Biochemist: The target is a SIS domain-containing protein from Candidatus Coproplasma, and the binder is a 69-residue minibinder.

Target sequence: MENKSKAESYIGFCLRARKITLGTGAVDCLKRGVCLIIVCSTGSQNCFSLAQKFARRHSCPLMVCHCGLGRAVNKPGCKIAAVTDFQLAKAIVGAADENFELYAGGIN

Starting binder sequence: MSEEEEQMFFKAAELYIDGKEEEFERLANEIKSSESIRLNFIKFLKEMIRLVSAKKLLLHFEDILKLFQ

Backbone model:
């Protein structure tokens, strides 16, 4: 019985609408329109630091994906993604659960 | 609306958008087999239409809604 989290379903909609950017290099190149940063829990400390930097740069939330971000975005090895649609980003944040955790400590 | 229904509704929408016609039709028939489930899916689609601003995705949800009304 596969139970896909609601957040993962919304991420799927982002993929289909081309409102998500995958990978640290591509996300680093984004100038505006970033509404949510998602980082994989299996990412390195450096990867997590980059995700925090991106979230601060764009003044947007940061989420940690505990169920394998690469699987969720259908790109093996993906550790960072940026959602570029405000309403879908809001939906993902509102669907936070044990597998997609809103990172409250991003201020520090 | 139960979590199982909601997962079915997300899956149905994804199948439609991905063009997986046979899989979509099978799930759509299951949704239509119960008036209660059908009405809940219509509510789900209307909520998605209000939630999503991406034009292409919005048009997909509107197209699906027409199939169940």
């Amino acid at each position: 019985m596969e139970n896909k989290s609601k957040a993962e379903s919304y991420i799927g909609f982002c993929l289909r609408a081309r409102k998500i950017t995958l990978g640290t290099g591509a996300v680093d190149c984004l100038k505006r329109g970033v509404c949510l940063i998602i980082v994989c829990s299996t990412g390195s400390q450096n990867c997590f630091s980059l995700a925090q930097k991106f979230a601060r740069r764009h003044s947007c939330p940061l989420m940690v994906c505990h169920c394998g971000l690469g699987r969720a975005v259908n790109k093996p090895g993906c550790k960072i993604a940026a959602v570029t649609d405000f309403q879908l980003a809001k939906a993902i944040v509102g669907a936070a659960d044990e597998n997609f955790e809103l990172y409250a400590g991003g201020i520090n | 609306m139960s979590e199982e229904e909601e997962q079915m509704f997300f899956k149905a929408a994804e199948l439609y958008i991905d063009g997986k016609e046979e899989e979509f039709e099978r799930l759509a028939n299951e949704i239509k087999s119960s008036e209660s489930i059908r009405l809940n899916f219509i509510k789900f689609l209307k909520e998605m239409i209000r939630l999503v601003s991406a034009k292409k995705l919005l048009l997909h949800f509107e197209d699906i809604l027409k199939l169940f009304q």

Structures and outcomes alike are computed here, not measured, so real binding remains unknown. The template is the best design so far, which for now is the starting binder. The first candidate is L51F/A54M. What do those positions do?

Structural biologist: Binder L51, in helix 3, packs against target Y10 and A91. Binder A54, in the loop that follows, lies lightly against target A17, K19 and D85. The candidate ranks far worse, and the template stays. The model no longer places either new side chain reliably. Both are bulkier than what they replace, so crowding is a plausible cause, but the edits came together and can't be separated.

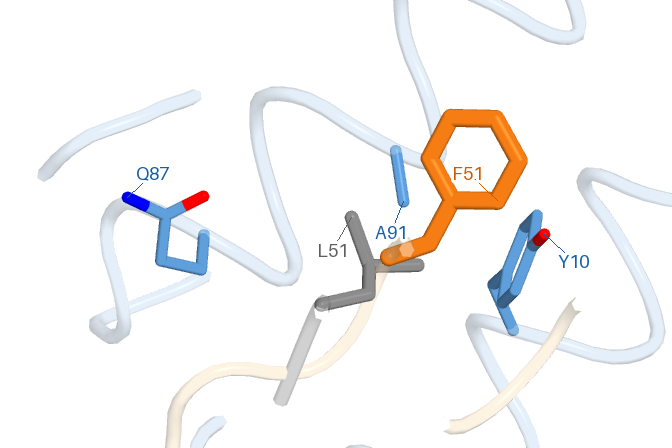
Binder L51 (gray) and its replacement F51 (orange), with target Y10, Q87 and A91 in blue. Dashes in these pictures mark polar contacts in a single prediction; the discussion ignores those that don't recur across predictions.

Biochemist: Next is F10Q/A13R, both in helix 1.

Structural biologist: Binder F10 packs against target K6, S9, Y10 and F13, while binder A13 only grazes target F13. This pair is strongly disfavored by the calculation, and the template is kept. No dependable placement remains for Q10 or R13. Glutamine is polar and lacks the aromatic ring, which probably suits this greasy contact poorly, though R13 may share the blame.

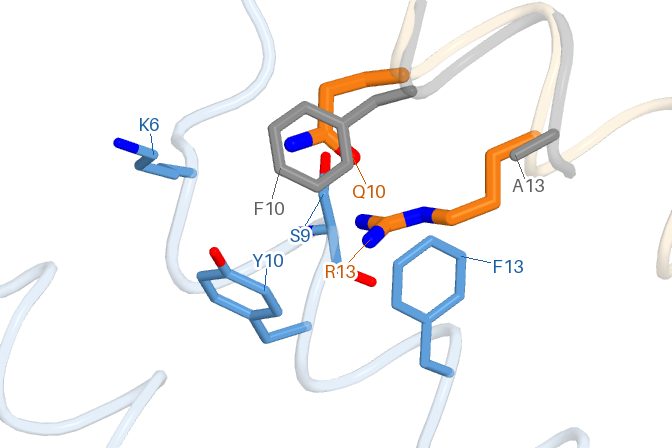
F10Q and A13R, with the variant laid onto the earlier design's pose, near target K6, S9, Y10 and F13.

Biochemist: What if position 10 stays aromatic but gets larger, as in F10W/A54H?

Structural biologist: The old residues are the same F10, against target K6, S9, Y10 and F13, and A54, lightly against A17, K19 and D85. Predicted affinity falls sharply, so neither edit is carried forward. The interface again can't be modelled with confidence. Tryptophan may be too big for the space phenylalanine fills, but A54H could also contribute.

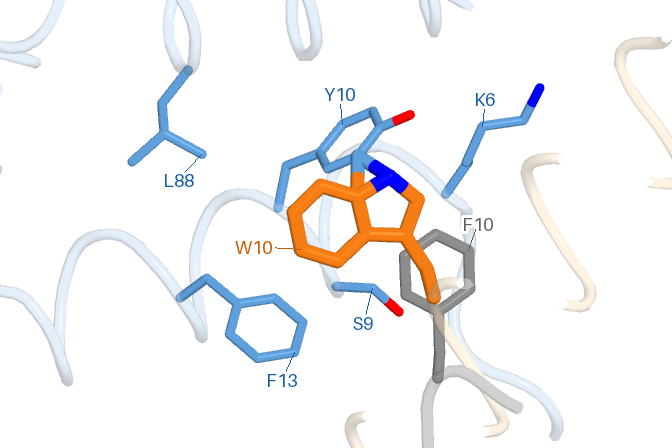
F10W, with target K6, S9, Y10, F13 and L88 drawn.

Biochemist: K11E, alone, reverses a charge in helix 1. What does K11 touch?

Structural biologist: Nothing steady on the target. The candidate is predicted to bind about as well as the template, which therefore stays. E11 has no steady target contact either, which fits the flat result.

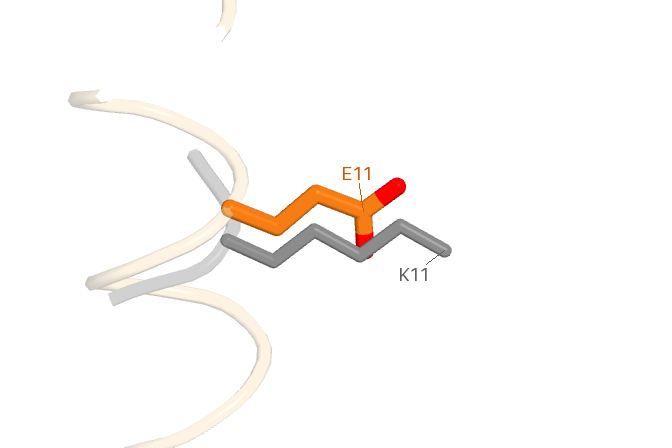
K11E, where no target residue is close enough to be drawn.

Biochemist: Now M1P/I17M, one edit at the chain start and one in helix 1.

Structural biologist: Binder M1 makes no steady contact, while I17 packs against target R16. This candidate ranks better, and both edits enter the template. P1 still touches nothing steadily, but M17 now packs against target F13 as well as R16. Methionine's longer, flexible side chain may account for the added contact, although this pair alone doesn't prove which edit helps.

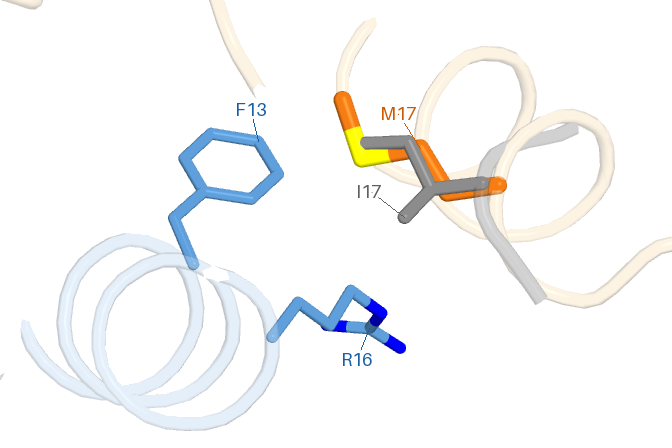
I17M, with target F13 and R16 drawn.

Biochemist: On that template, consider F10W/L51M.

Structural biologist: F10 still packs against target K6, S9, Y10 and F13, and L51 now packs against A91. The calculation puts the pair far below the template, which is unchanged. Neither new side chain has a trustworthy position. Tryptophan's extra bulk is again a reasonable suspect, but L51M changes too, so the cause stays open.

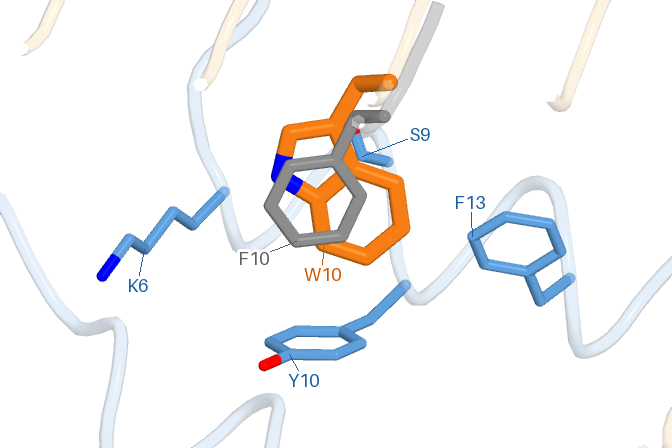
F10W, with target K6, S9, Y10 and F13 drawn.

Biochemist: K56T sits in helix 4. What does the lysine do there?

Structural biologist: K56 lies loosely near target R16, positive beside positive. The edit is predicted to boost binding, and T56 joins the template. Threonine makes only light contact with target R16 and A17. Removing a like charge near arginine is the likeliest benefit.

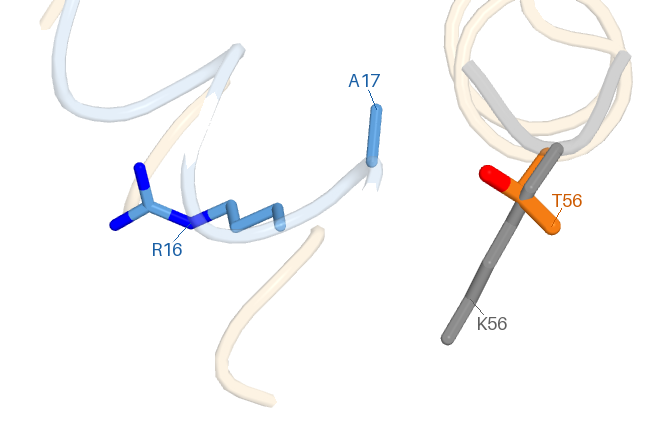
K56T, with target R16 and A17 drawn.

Biochemist: E14M, by itself, swaps an acid for a greasy side chain in helix 1.

Structural biologist: E14 is busy: it forms a salt bridge with target K4, hydrogen-bonds to S9 and packs against R16. Without it, predicted binding is greatly diminished, and E14 stays in the template. The model finds no reliable pose for M14. Losing the charge pairing with lysine may be part of the reason.

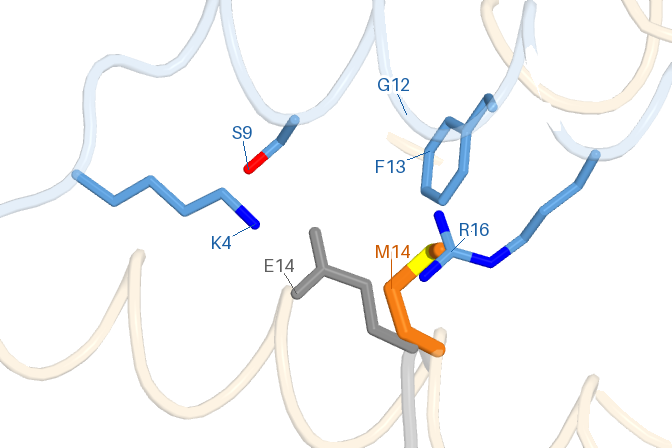
E14M, with the variant laid onto the earlier design's pose, near target K4, S9, G12, F13 and R16.

Biochemist: And F10S/D18Q?

Structural biologist: F10 has its usual four partners, target K6, S9, Y10 and F13, and D18 forms a salt bridge with target R16. The candidate ranks far worse and is dropped. Both new residues lack a confident placement. Serine is small and polar, and glutamine has no charge to pair with arginine; either loss could matter, and the pair doesn't say which dominates.

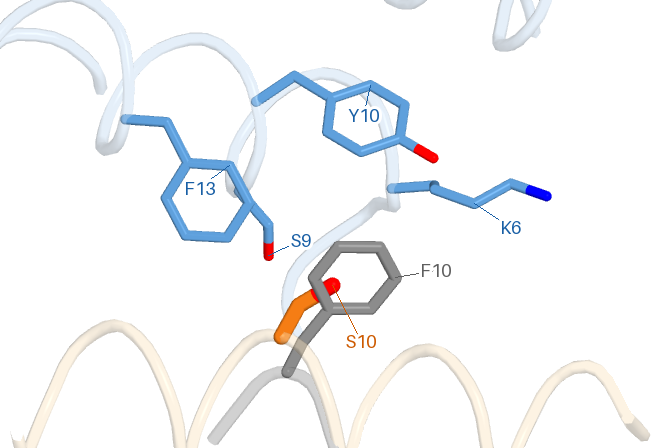
F10S, with target K6, S9, Y10 and F13 drawn.

Biochemist: Q7Y/M17F puts two aromatics into helix 1.

Structural biologist: Q7 sits lightly by target N3 and K4, and M17 packs against F13 and R16. Predicted affinity drops heavily, leaving the template as it was. The new contacts can't be read with confidence. Rigid rings may fit less easily than the side chains they replace, but the two edits aren't separated.

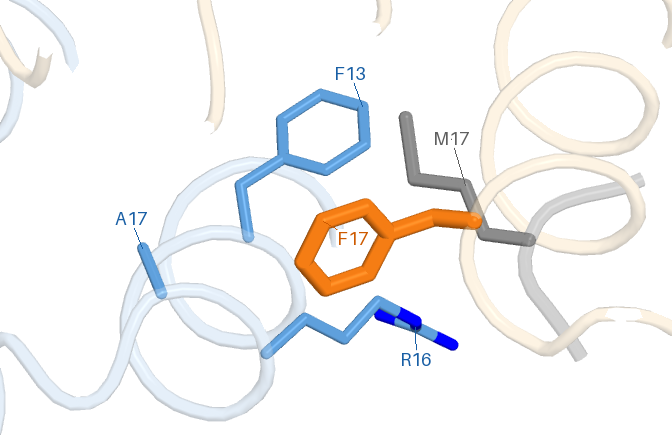
M17F, with target F13, R16 and A17 drawn.

Biochemist: What about E14N/F61L, spanning helices 1 and 4?

Structural biologist: E14 holds target K4 by a salt bridge, hydrogen-bonds to S9 and packs against R16; F61 packs against F13. Together the edits are heavily disfavored by the calculation, so the template keeps E14 and F61. Neither replacement is placed reliably. Asparagine drops the negative charge and leucine drops the ring, so both losses are candidates for the cause.

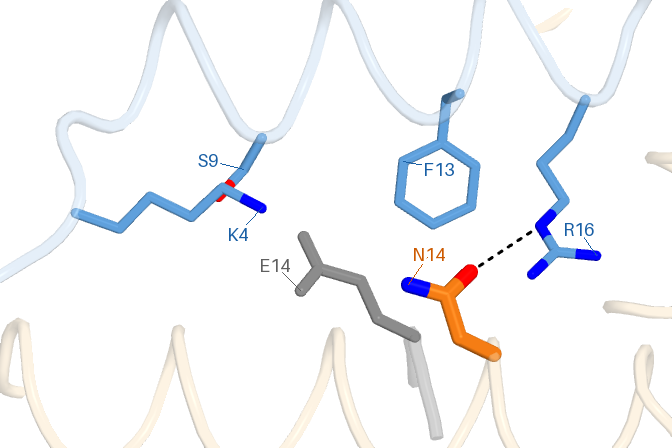
E14N, with target K4, S9, F13 and R16 drawn.

Biochemist: Then Q7M/L57V.

Structural biologist: Q7 lightly touches target N3 and K4, while L57, in helix 4, packs against F13 and A17. The candidate is predicted to bind far worse, and neither edit is kept. Here the contacts are legible: M7 packs against K4, and V57 meets R16 and A17 but loses F13. Valine's smaller size may explain that lost contact, though Q7M could also weigh on the result.

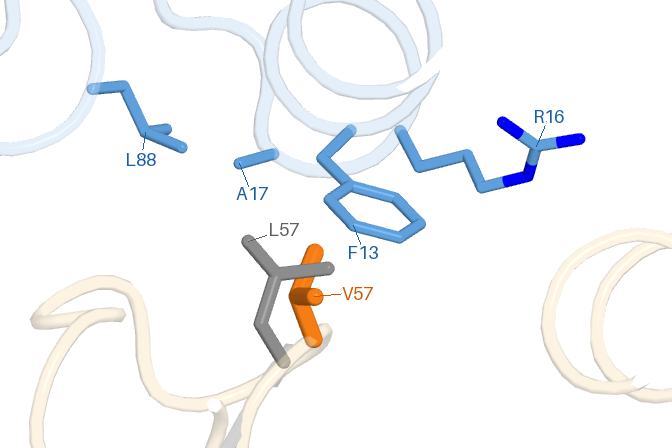
L57V, with target F13, R16, A17 and L88 drawn.

Biochemist: A13L enlarges a small residue in helix 1.

Structural biologist: In the current template, A13 has no steady target contact. The edit ranks worse, and alanine stays. L13 does graze target F13, so a new touch doesn't guarantee a gain. The added bulk may disturb its surroundings.

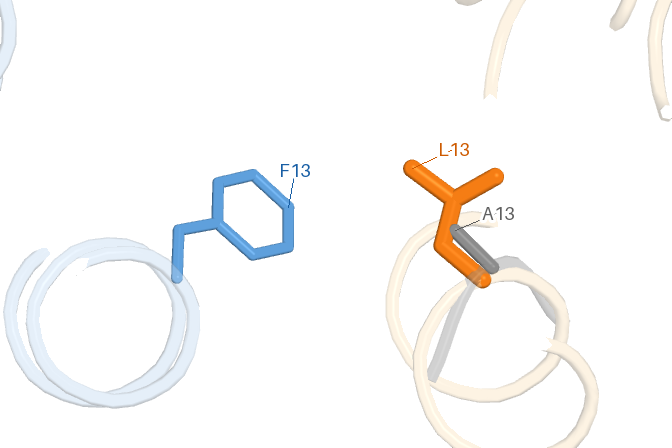
A13L, with target F13 drawn.

Biochemist: M17I restores the starting residue at that position.

Structural biologist: M17 packs against target F13 and R16. Going back is predicted to diminish binding, so methionine remains. I17 keeps R16 but loses F13. This single edit supports a real contribution from M17 in the calculation, probably through its longer reach.

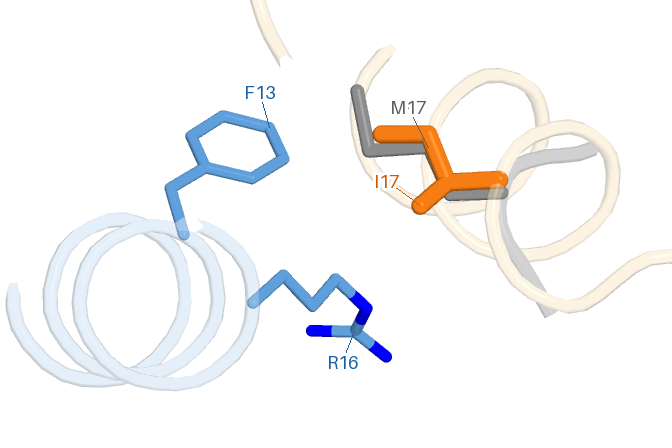
M17I, with target F13 and R16 drawn.

Biochemist: K11E/E14M combines two edits already seen singly. What happens?

Structural biologist: K11 touches nothing steadily; E14 has its salt bridge to target K4, its hydrogen bond to S9 and its packing on R16. As a pair, the edits rank better, and both join the template. E11 still lacks a steady contact, but M14 packs against target S9, G12, F13 and R16, and binder A13 now packs against F13. Greasy contact may replace the lost charge pairing. Why M14 needs E11 beside it isn't clear from the contacts.

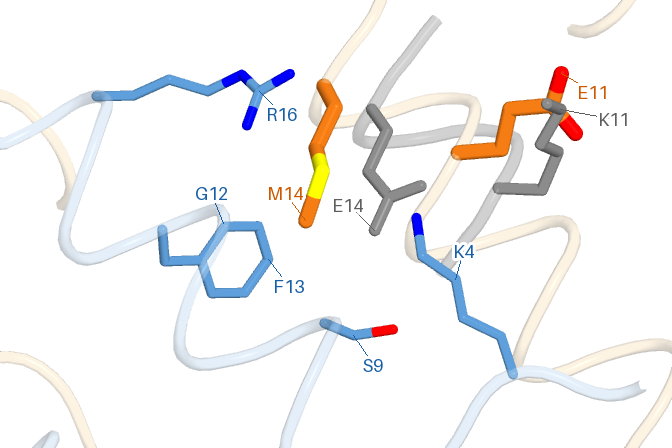
K11E and E14M, with target K4, S9, G12, F13 and R16 drawn.

Biochemist: L58V is in helix 4. Does L58 reach the target?

Structural biologist: Not steadily. Even so, the candidate is predicted to bind worse, and leucine stays. V58 makes no steady contact either, so the interface doesn't explain the drop; the smaller side chain may weaken packing within the binder.

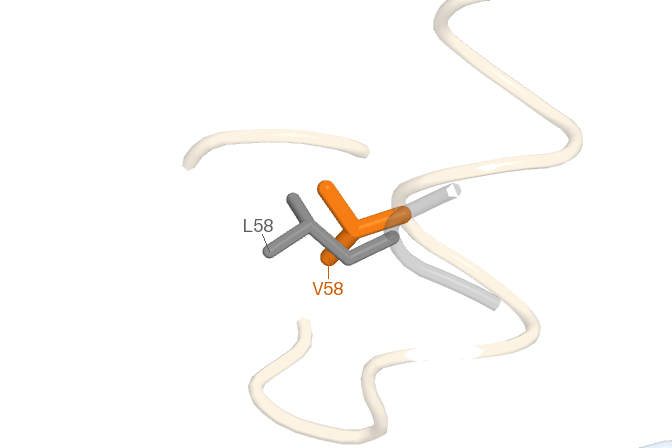
L58V, where no target residue is close enough to be drawn.

Biochemist: M17Y/M48W replaces two methionines with aromatics.

Structural biologist: M17 packs against target F13 and R16, and M48, in helix 3, packs against Y10. The calculation ranks the pair far worse, and both methionines stay. No reliable pose survives. Two bulky rings may crowd the interface, but their effects can't be divided.

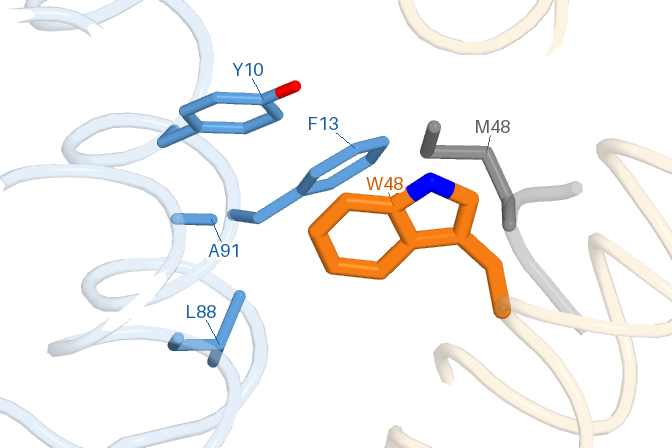
M48W, with target Y10, F13, L88 and A91 drawn.

Biochemist: And M14Y, on its own?

Structural biologist: M14 packs against target S9, G12, F13 and R16. Predicted affinity falls steeply, and the template retains M14. Y14 has no confident placement. A bulky ring carrying a polar group may not fit where flexible methionine does.

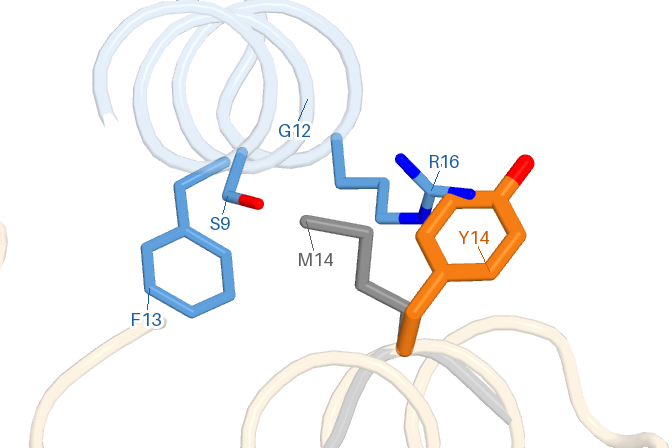
M14Y, with the variant laid onto the earlier design's pose, near target S9, G12, F13 and R16.

Biochemist: Which design comes out on top overall?

Structural biologist: The template carrying M1P, K11E, E14M, I17M and K56T. It ranks far better than the start, with a confidently predicted interface.

Final binder sequence: PSEEEEQMFFEAAMLYMDGKEEEFERLANEIKSSESIRLNFIKFLKEMIRLVSAKTLLLHFEDILKLFQ

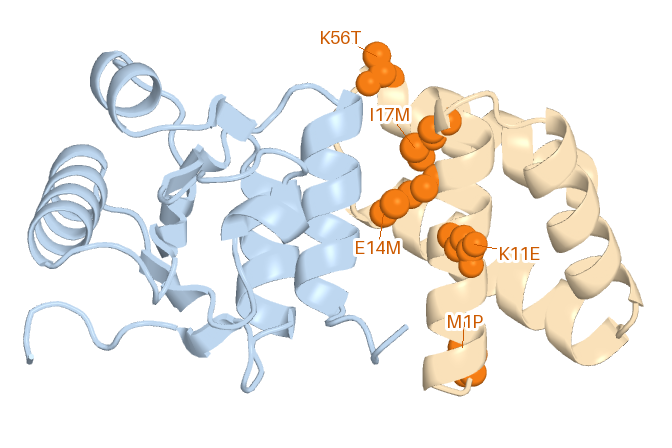
The whole final complex, target pale blue and binder pale orange, with side chains that differ from the start shown as orange spheres.

Biochemist: So what does this target want from a binder?

Structural biologist: The predictions favor a greasy surface around target F13, with charges at its edge. In helix 1, they favor F10 against K6, S9, Y10 and F13; glutamine, serine and tryptophan all fared badly there, though always alongside another edit. Position 17 favors methionine over isoleucine, and the aromatics tried there failed only in pairs. Position 14 accepts methionine when E11 is present, but not tyrosine. Position 13 favors small alanine over leucine.

From helices 3 and 4, M48, L51, L57 and F61 supply further greasy contacts with Y10, A91, F13 and A17. Their replacements came only in losing pairs, so keeping them is sensible but not proven. For charge, E6 pairs with target K6 and D18 with target R16; E6 was never varied, and D18 only together with F10. S53 also hydrogen-bonds to D85, untested.

What to avoid, by these predictions: a positive charge at position 56 near R16, and extra bulk at positions 13 and 14. And L58 is a reminder that a residue without steady target contact can still matter.